The surface that this antibody Fv covers on a flagellar FlbD family protein from Enterobacteriaceae is formed by a strand and neighbouring helices. It presents aliphatic and aromatic side chains among several acidic ones.

Target: MKAIIKLSKRATIEKQGKYGWESESIYEPIFINVDRIETFYFAGLTLIKLASGDRVEVRETPEEIIALLEGEVAA

Starting design: VH: QVQLQESGPGLVAPSQSLSITCTVSGFSITRKLFNWVRQPPGKGLEWLGMIYLKGAVNYNSALKSRLSISKDNSKSQVFLKMNSLHTDDTARYYCARIKGLVLAYWGQGTTLTVSS VL: DIVLTQSPASLSASVGETVTITCRASGNIGNYLAWYQQKQGKSPQLLVYYANKLADGVPSRFSGSGSGTQYSLKINSLQPDDFGSYYCQHTYSQPWTFGGGTKLEIK

Predicted complex (target, then binder):
Amino acid sequence: MKAIIKLSKRATIEKQGKYGWESESIYEPIFINVDRIETFYFAGLTLIKLASGDRVEVRETPEEIIALLEGEVAA
Amino acid sequence: QVQLQESGPGLVAPSQSLSITCTVSGFSITRKLFNWVRQPPGKGLEWLGMIYLKGAVNYNSALKSRLSISKDNSKSQVFLKMNSLHTDDTARYYCARIKGLVLAYWGQGTTLTVSS
Amino acid sequence: DIVLTQSPASLSASVGETVTITCRASGNIGNYLAWYQQKQGKSPQLLVYYANKLADGVPSRFSGSGSGTQYSLKINSLQPDDFGSYYCQHTYSQPWTFGGGTKLEIK
């Protein structure tokens, strides 16, 4: 069982577009101590609530996160 | 080898409280997620809530004001408590462990009858 | 909340027949749909997950299909052990909800 898992955190960047600034999503690695995870569920992406009160959006599905928590490779 | 076994009071009067224990054997519950589901006699299944690894709970909103789900990792137990019982809370109550996003392991369930 | 509507509510069939049970969701559930079998007096048992993947140990005569809001469970060449109740369930969003069930009886 792993204490730290690697997920793909959504980050938003702004780019100059034709009609002004446009937002674009990118995905950056984030390393999360599993003991700090409170809840997670689908909300467009997977929304994770951490013990700090922070909320992060990740590309991994809740199924993939559960597999990581149990030490199983996601399908 | 994996077993979940529910135990509860069986018969309870209206307005009283329910406490059901799910005892788990065959694995550690520390990093597992558990659900409670109930089934009224002759009827379908109703999801009650899910407890996450650190003890946070997402409840069925229709019942949230009356439900409490908790666990004790050292005892390998998951608990369901429900206050202010009504006769329509009569049902078989199941604990279930998820694997992926499905209820892969179910207990046998325990029947609660709410009657005067 | 996403409502799952199963049909038919009950059906009778003979051993060796092929049956199809349907589950319609009130909104798109992105293939996050499972099927469970429940025999009289027993707990539900997982058959299918992710709309079309068989759980371990489930015979290949069971198959799931569908996408979006329309899903089906097909049972080829019914065996005596297949009679009971069948439920669909979604895990797309909370609350997780179940379909109303389909009772499959021997003719």

The structures and binding effects described here are inferred by computation, not observed. Numbering is sequential along each chain, and residues without a heavy-chain or light-chain label belong to the target. Each design is made from, and compared with, the best so far, called the incumbent.

## Design 1: heavy-chain R97Y

Heavy-chain Arg97 forms a salt bridge with target Glu70. Replacing it with tyrosine is predicted to stabilize the complex, and the mutation is kept. The tyrosine has no persistent contact, while heavy-chain Asn58 gains Thr39 and heavy-chain Arg31 leaves Val34. These contacts do not readily explain the gain.

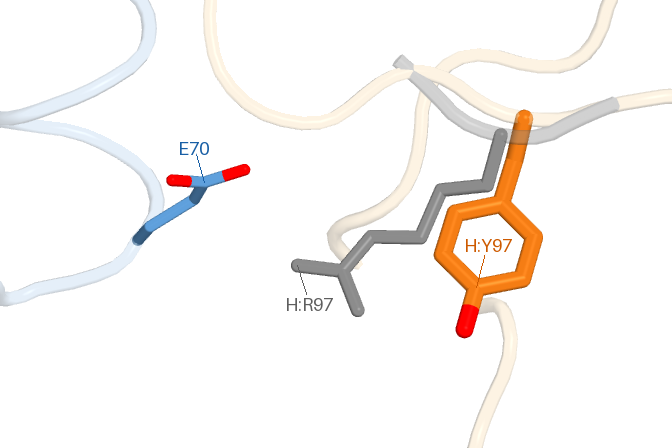
Heavy-chain R97Y beside Glu70, with the old side chain gray, the new one orange and the target blue. Each close-up shows one of several predicted models, with close polar atoms joined by dashes; some don't hold up in repeat predictions, and the text doesn't count them.

## Design 2: heavy-chain L53H, light-chain Y32R

Heavy-chain Leu53 rests on Leu69, and light-chain Tyr32 only grazes Thr61 and Glu63. The design scores above the incumbent and replaces it. The histidine retains Leu69, lies against Ile37 and hydrogen-bonds to the backbone of Val34 and Ile37, while the arginine forms a salt bridge with Glu63. Either polar match could account for the gain.

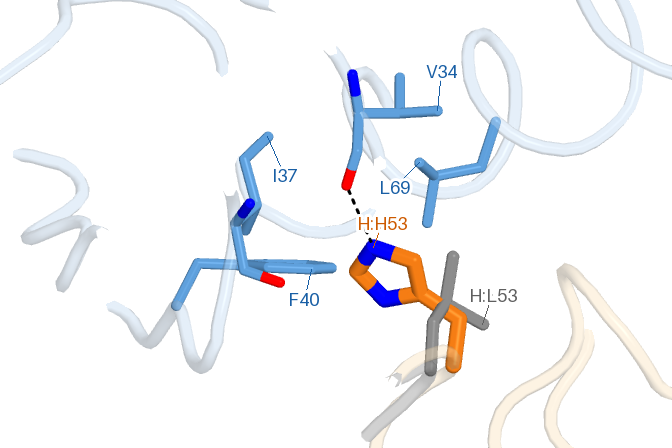
Heavy-chain L53H with target Val34, Ile37, Phe40 and Leu69.

## Design 3: heavy-chain R31G/K54R

Heavy-chain Arg31 touches Val34, and heavy-chain Lys54 touches Asp35. The design comes out behind in the prediction. The new arginine adds a hydrogen bond to the Asp35 backbone and a salt bridge with Glu38, but glycine gives up Val34. Lost packing or added loop flexibility may outweigh the polar gains.

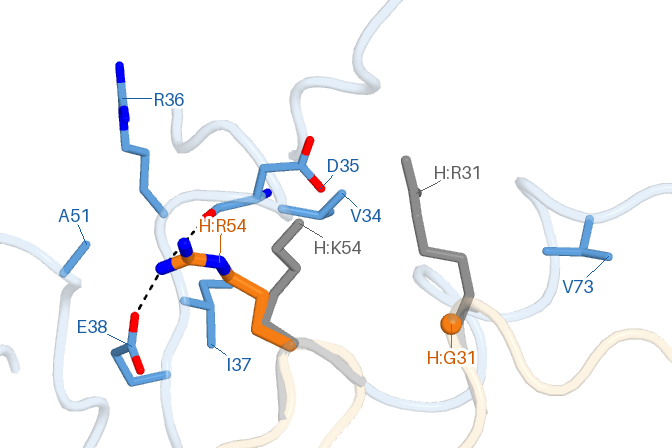
Heavy-chain R31G/K54R near target Val34, Asp35 and Glu38.

## Design 4: heavy-chain K54Y

Tyrosine replaces the lysine lying against Asp35. The design scores far below the incumbent and cannot be placed reliably on the target. A bulky neutral ring may suit this acidic patch less than a flexible cation does.

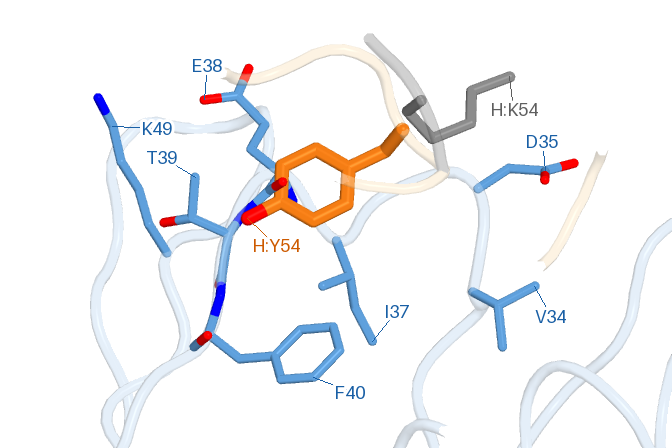
Heavy-chain K54Y laid onto the earlier pose, near target Asp35 and Glu38.

## Design 5: heavy-chain Y97E, light-chain R32N

In the incumbent, heavy-chain Tyr97 now hydrogen-bonds to Glu70, and light-chain Arg32 pairs with Glu63. The mutations are predicted to destabilize the complex greatly, and its geometry becomes uncertain. Putting a carboxylate near Glu70 and removing the charged partner of Glu63 are both plausible causes.

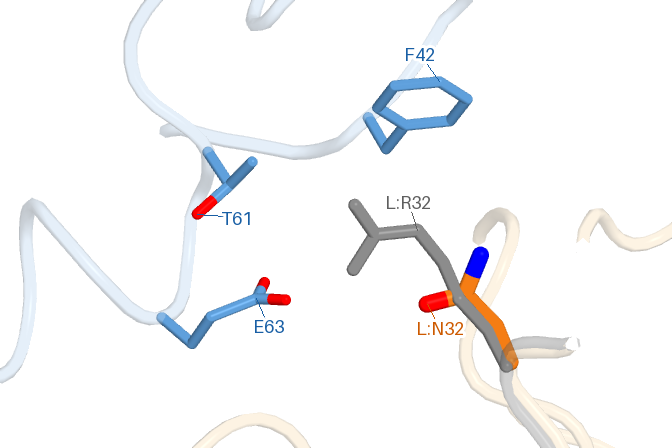
Light-chain R32N laid onto the earlier pose, with target Phe42, Thr61 and Glu63.

## Design 6: heavy-chain Y97R, light-chain Y92V

Heavy-chain Tyr97, bonded to Glu70, reverts to arginine, and light-chain Tyr92, against Phe42, becomes valine. The design outperforms the incumbent in silico, and both mutations are carried forward. The Glu70 salt bridge returns, and the smaller valine still reaches Phe42. Since tyrosine outscores arginine in design 1, the gain may come from the valine or from the altered surroundings.

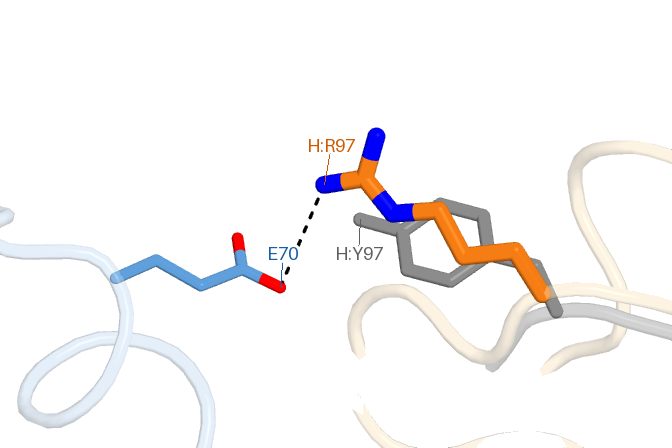
Heavy-chain Y97R beside target Glu70.

## Design 7: heavy-chain K54N/G100N, light-chain R32S

Heavy-chain Lys54 meets Asp35, heavy-chain Gly100 brushes Glu63 and Ile66, and light-chain Arg32 bridges to Glu63. The design is far inferior by the score, with no dependable binding geometry. Losing cations beside acidic residues is a likely cost, though replacing glycine may also strain its loop.

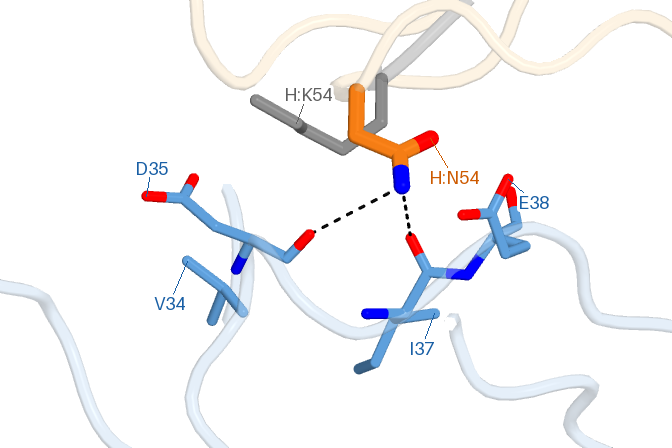
Heavy-chain K54N with target Val34, Asp35, Ile37 and Glu38.

## Design 8: heavy-chain K32R/L33R/R97K

Heavy-chain Lys32 and Arg97 both engage Glu70, while heavy-chain Leu33 covers Ile66. The design comes out far behind in the prediction. The Fv sits differently, with heavy-chain Arg33 bridging to Glu63 and Glu70, and the other new cations to Glu72. These salt bridges apparently cannot make up for the original fit, perhaps because a charge now lies over hydrophobic Ile66.

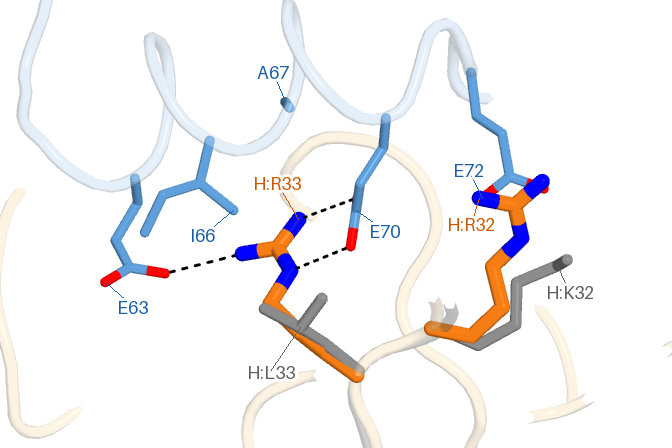
Heavy-chain K32R/L33R near target Glu63, Ile66, Glu70 and Glu72, with the old binder laid onto the new pose.

## Design 9: heavy-chain Y52W/H53P

Heavy-chain Tyr52 lies on Thr39 and Phe40 and hydrogen-bonds to the Phe40 backbone; heavy-chain His53 bonds to the backbone of Val34 and Ile37. The design underperforms severely in silico. Tryptophan keeps the packing without the bond, and proline makes no lasting contact. The missing backbone bonds probably contribute.

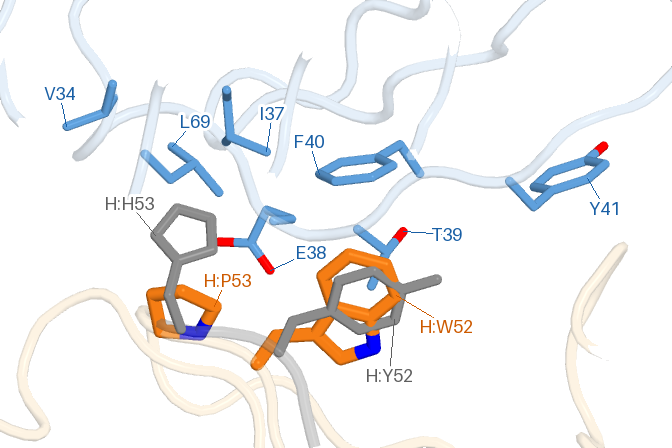
Heavy-chain Y52W/H53P with target Val34, Ile37, Thr39 and Phe40.

## Design 10: heavy-chain Y52I/H53I

The same partners of the Val34, Ile37 and Phe40 backbone both become isoleucine. This scores far below the incumbent, and no trustworthy arrangement emerges. Isoleucine side chains cannot hydrogen-bond, which suggests that hydrophobic bulk alone is insufficient here.

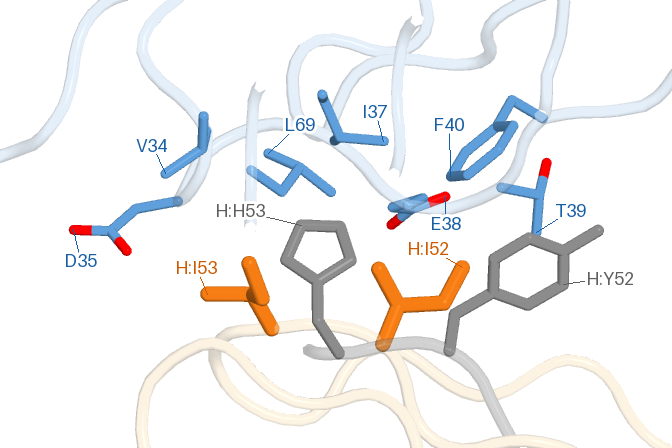
Heavy-chain Y52I/H53I near target Val34, Ile37, Phe40 and Leu69.

## Design 11: heavy-chain R31A

Heavy-chain Arg31 lies across Val34 and Leu69 and hydrogen-bonds to the Lys2 backbone. Shortening it to alanine is predicted to destabilize the complex. The methyl group merely skims Leu69 and Glu70, so this isolated mutation suggests that arginine's reach is useful.

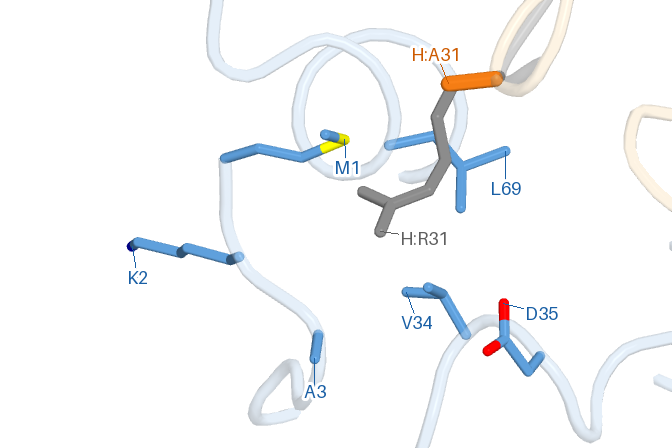
Heavy-chain R31A with target Lys2, Val34 and Leu69.

## Design 12: heavy-chain K32R/Y52Q

Heavy-chain Lys32 rests against Glu70, and heavy-chain Tyr52 against Thr39 and Phe40. The design is far inferior by the score. Glutamine preserves the Phe40 backbone bond but loses Thr39, and the arginine hardly reaches the target. The Fv shifts and sheds packing on Val34 and Leu69, so the hydrogen bond alone seems unable to hold it in place.

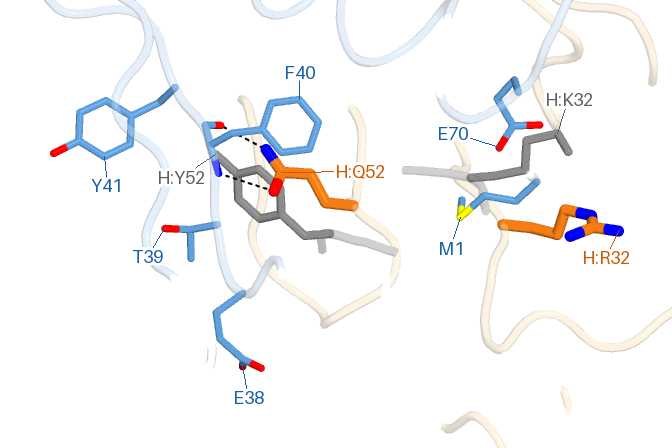
Heavy-chain K32R/Y52Q near target Thr39, Phe40 and Glu70.

## Design 13: light-chain R32H/Y50K

Light-chain Arg32 pairs with Glu63, which light-chain Tyr50 also touches. The design scores about level with the incumbent and is not adopted. Histidine disengages, the new lysine takes over the salt bridge, and heavy-chain Lys99 pairs with Glu72. Glu63 appears to accept a cation from either light-chain loop.

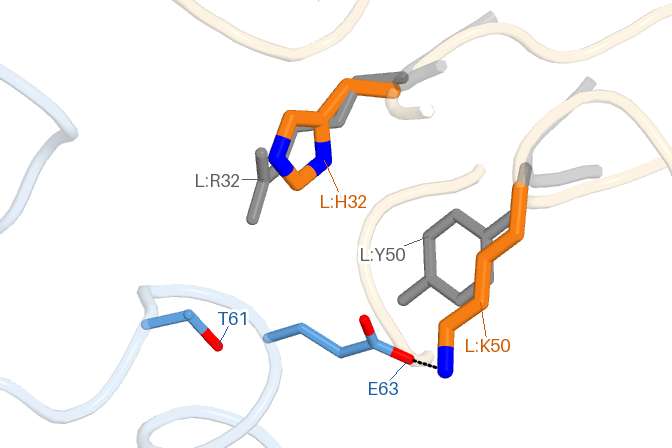
Light-chain R32H/Y50K with target Thr61 and Glu63.

## Design 14: heavy-chain H53L/K54Y

Heavy-chain His53 bonds to the backbone of Val34 and Ile37, and heavy-chain Lys54 touches Asp35. Mutating both is predicted to destabilize the complex greatly, leaving the Fv's placement unresolved. Leucine cannot make histidine's bonds, but the tyrosine could suffice to explain the loss, as design 4 shows.

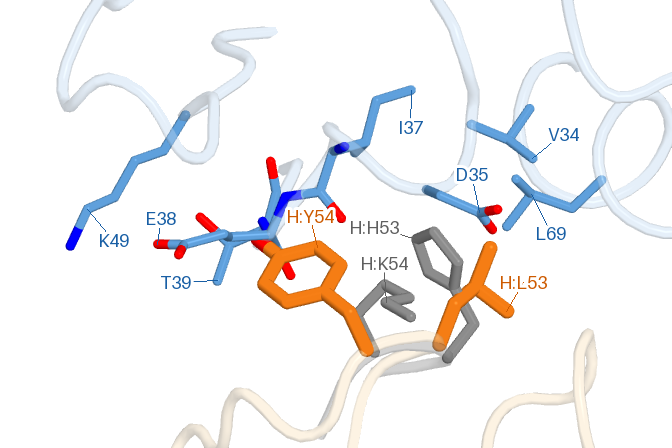
Heavy-chain H53L/K54Y laid onto the earlier pose, near target Val34, Asp35 and Ile37.

## Design 15: heavy-chain R31G/Y52F/A56N

Heavy-chain Arg31 covers Val34 and Leu69, heavy-chain Tyr52 bonds to Phe40, and heavy-chain Ala56 touches Glu38. The design underperforms in silico. Phenylalanine keeps the ring packing and asparagine still meets Glu38, but the Phe40 backbone bond and most of the arginine's contact disappear. Either loss could outweigh the packing gained elsewhere.

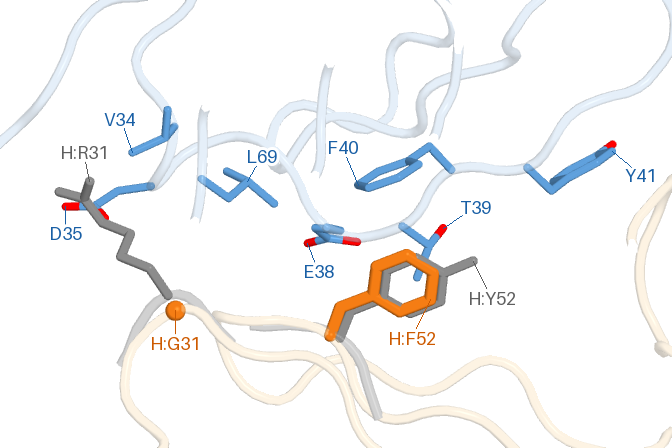
Heavy-chain R31G/Y52F with target Val34, Thr39, Phe40 and Leu69.

## Design 16: heavy-chain H53Y

Tyrosine replaces the histidine that touches Leu69 and bonds to the backbone of Val34 and Ile37. The design comes out far behind in the prediction. The Val34 bond and Leu69 contact survive, but Ile37 is released, heavy-chain Arg31 leaves Leu69 and heavy-chain Leu33 leaves Ile66. The larger ring probably cannot reproduce the compact bonding geometry of imidazole.

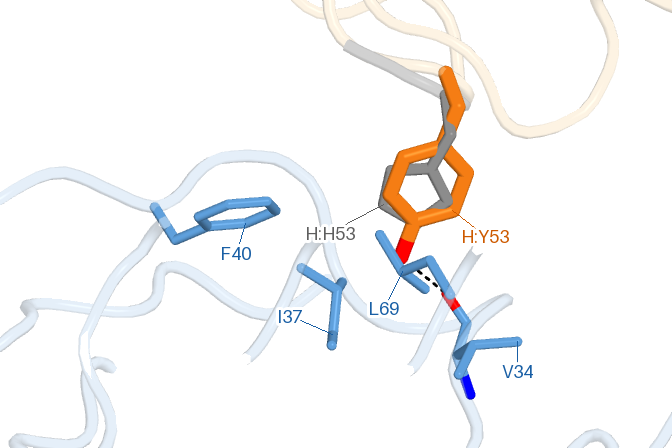
Heavy-chain H53Y with target Val34, Ile37, Phe40 and Leu69.

## Design 17: heavy-chain V102N, light-chain Q94F/W96F

Light-chain Gln94 grazes Phe40 and Tyr41, while heavy-chain Val102 and light-chain Trp96 have no consistent target contact. The design is superior by the score and becomes the incumbent. Light-chain Phe94 settles against Tyr41, and light-chain Arg32 gains Phe42. Aromatic packing is a plausible cause, although the other mutated residues, still without steady contacts, may help indirectly.

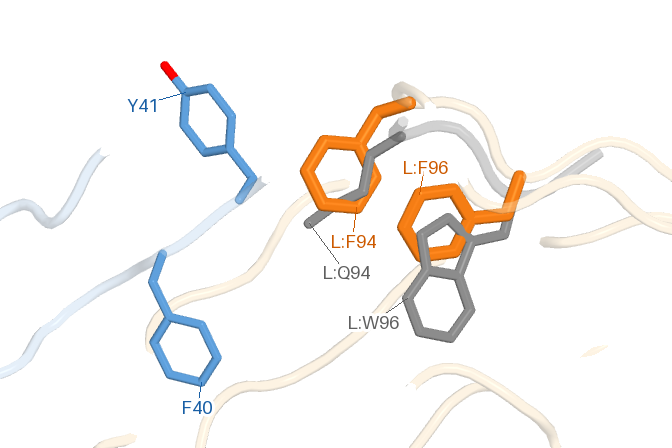
Light-chain Q94F/W96F with target Phe40 and Tyr41.

## The resulting interface

Design 17 is the best overall, scoring far above the start with a confidently predicted interface. It carries heavy-chain L53H/V102N and light-chain Y32R/Y92V/Q94F/W96F.

Final design: VH: QVQLQESGPGLVAPSQSLSITCTVSGFSITRKLFNWVRQPPGKGLEWLGMIYHKGAVNYNSALKSRLSISKDNSKSQVFLKMNSLHTDDTARYYCARIKGLNLAYWGQGTTLTVSS VL: DIVLTQSPASLSASVGETVTITCRASGNIGNRLAWYQQKQGKSPQLLVYYANKLADGVPSRFSGSGSGTQYSLKINSLQPDDFGSYYCQHTVSFPFTFGGGTKLEIK

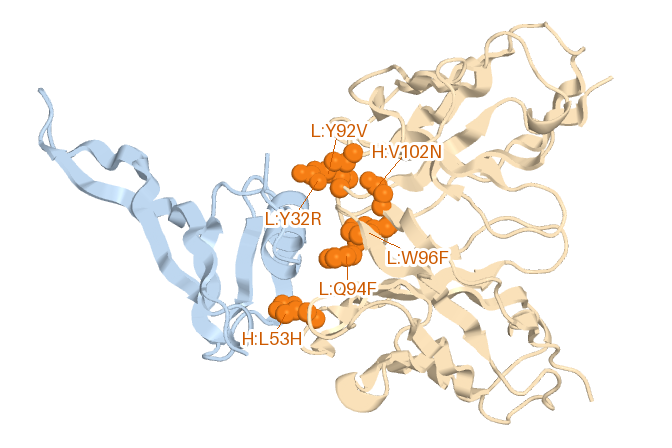
The final complex, with the target pale blue, the binder pale orange and side chains that differ from the start as orange spheres.

The predictions favor rings that both pack and hydrogen-bond to the target backbone: heavy-chain Tyr52 at Phe40, and heavy-chain His53 at Val34 and Ile37. The case for histidine is more direct, since the tyrosine is never mutated alone. Around them, the favored design uses long heavy-chain Arg31 on Val34 and Leu69, aliphatic heavy-chain Leu33 and Leu101 on Ile66 and Pro62 respectively, small light-chain Val92 on Phe42 and aromatic light-chain Phe94 on Tyr41.

At the acidic residues, the predictions favor heavy-chain Lys54 beside Asp35 and a light-chain cation, at position 32 or 50, beside Glu63. Heavy-chain Lys32 and Arg97 meet Glu70, though tyrosine is also viable at the latter position. The predictions argue against shortening heavy-chain Arg31, putting tyrosine at heavy-chain position 53 or 54, and pursuing extra salt bridges at the expense of hydrophobic packing and backbone hydrogen bonds.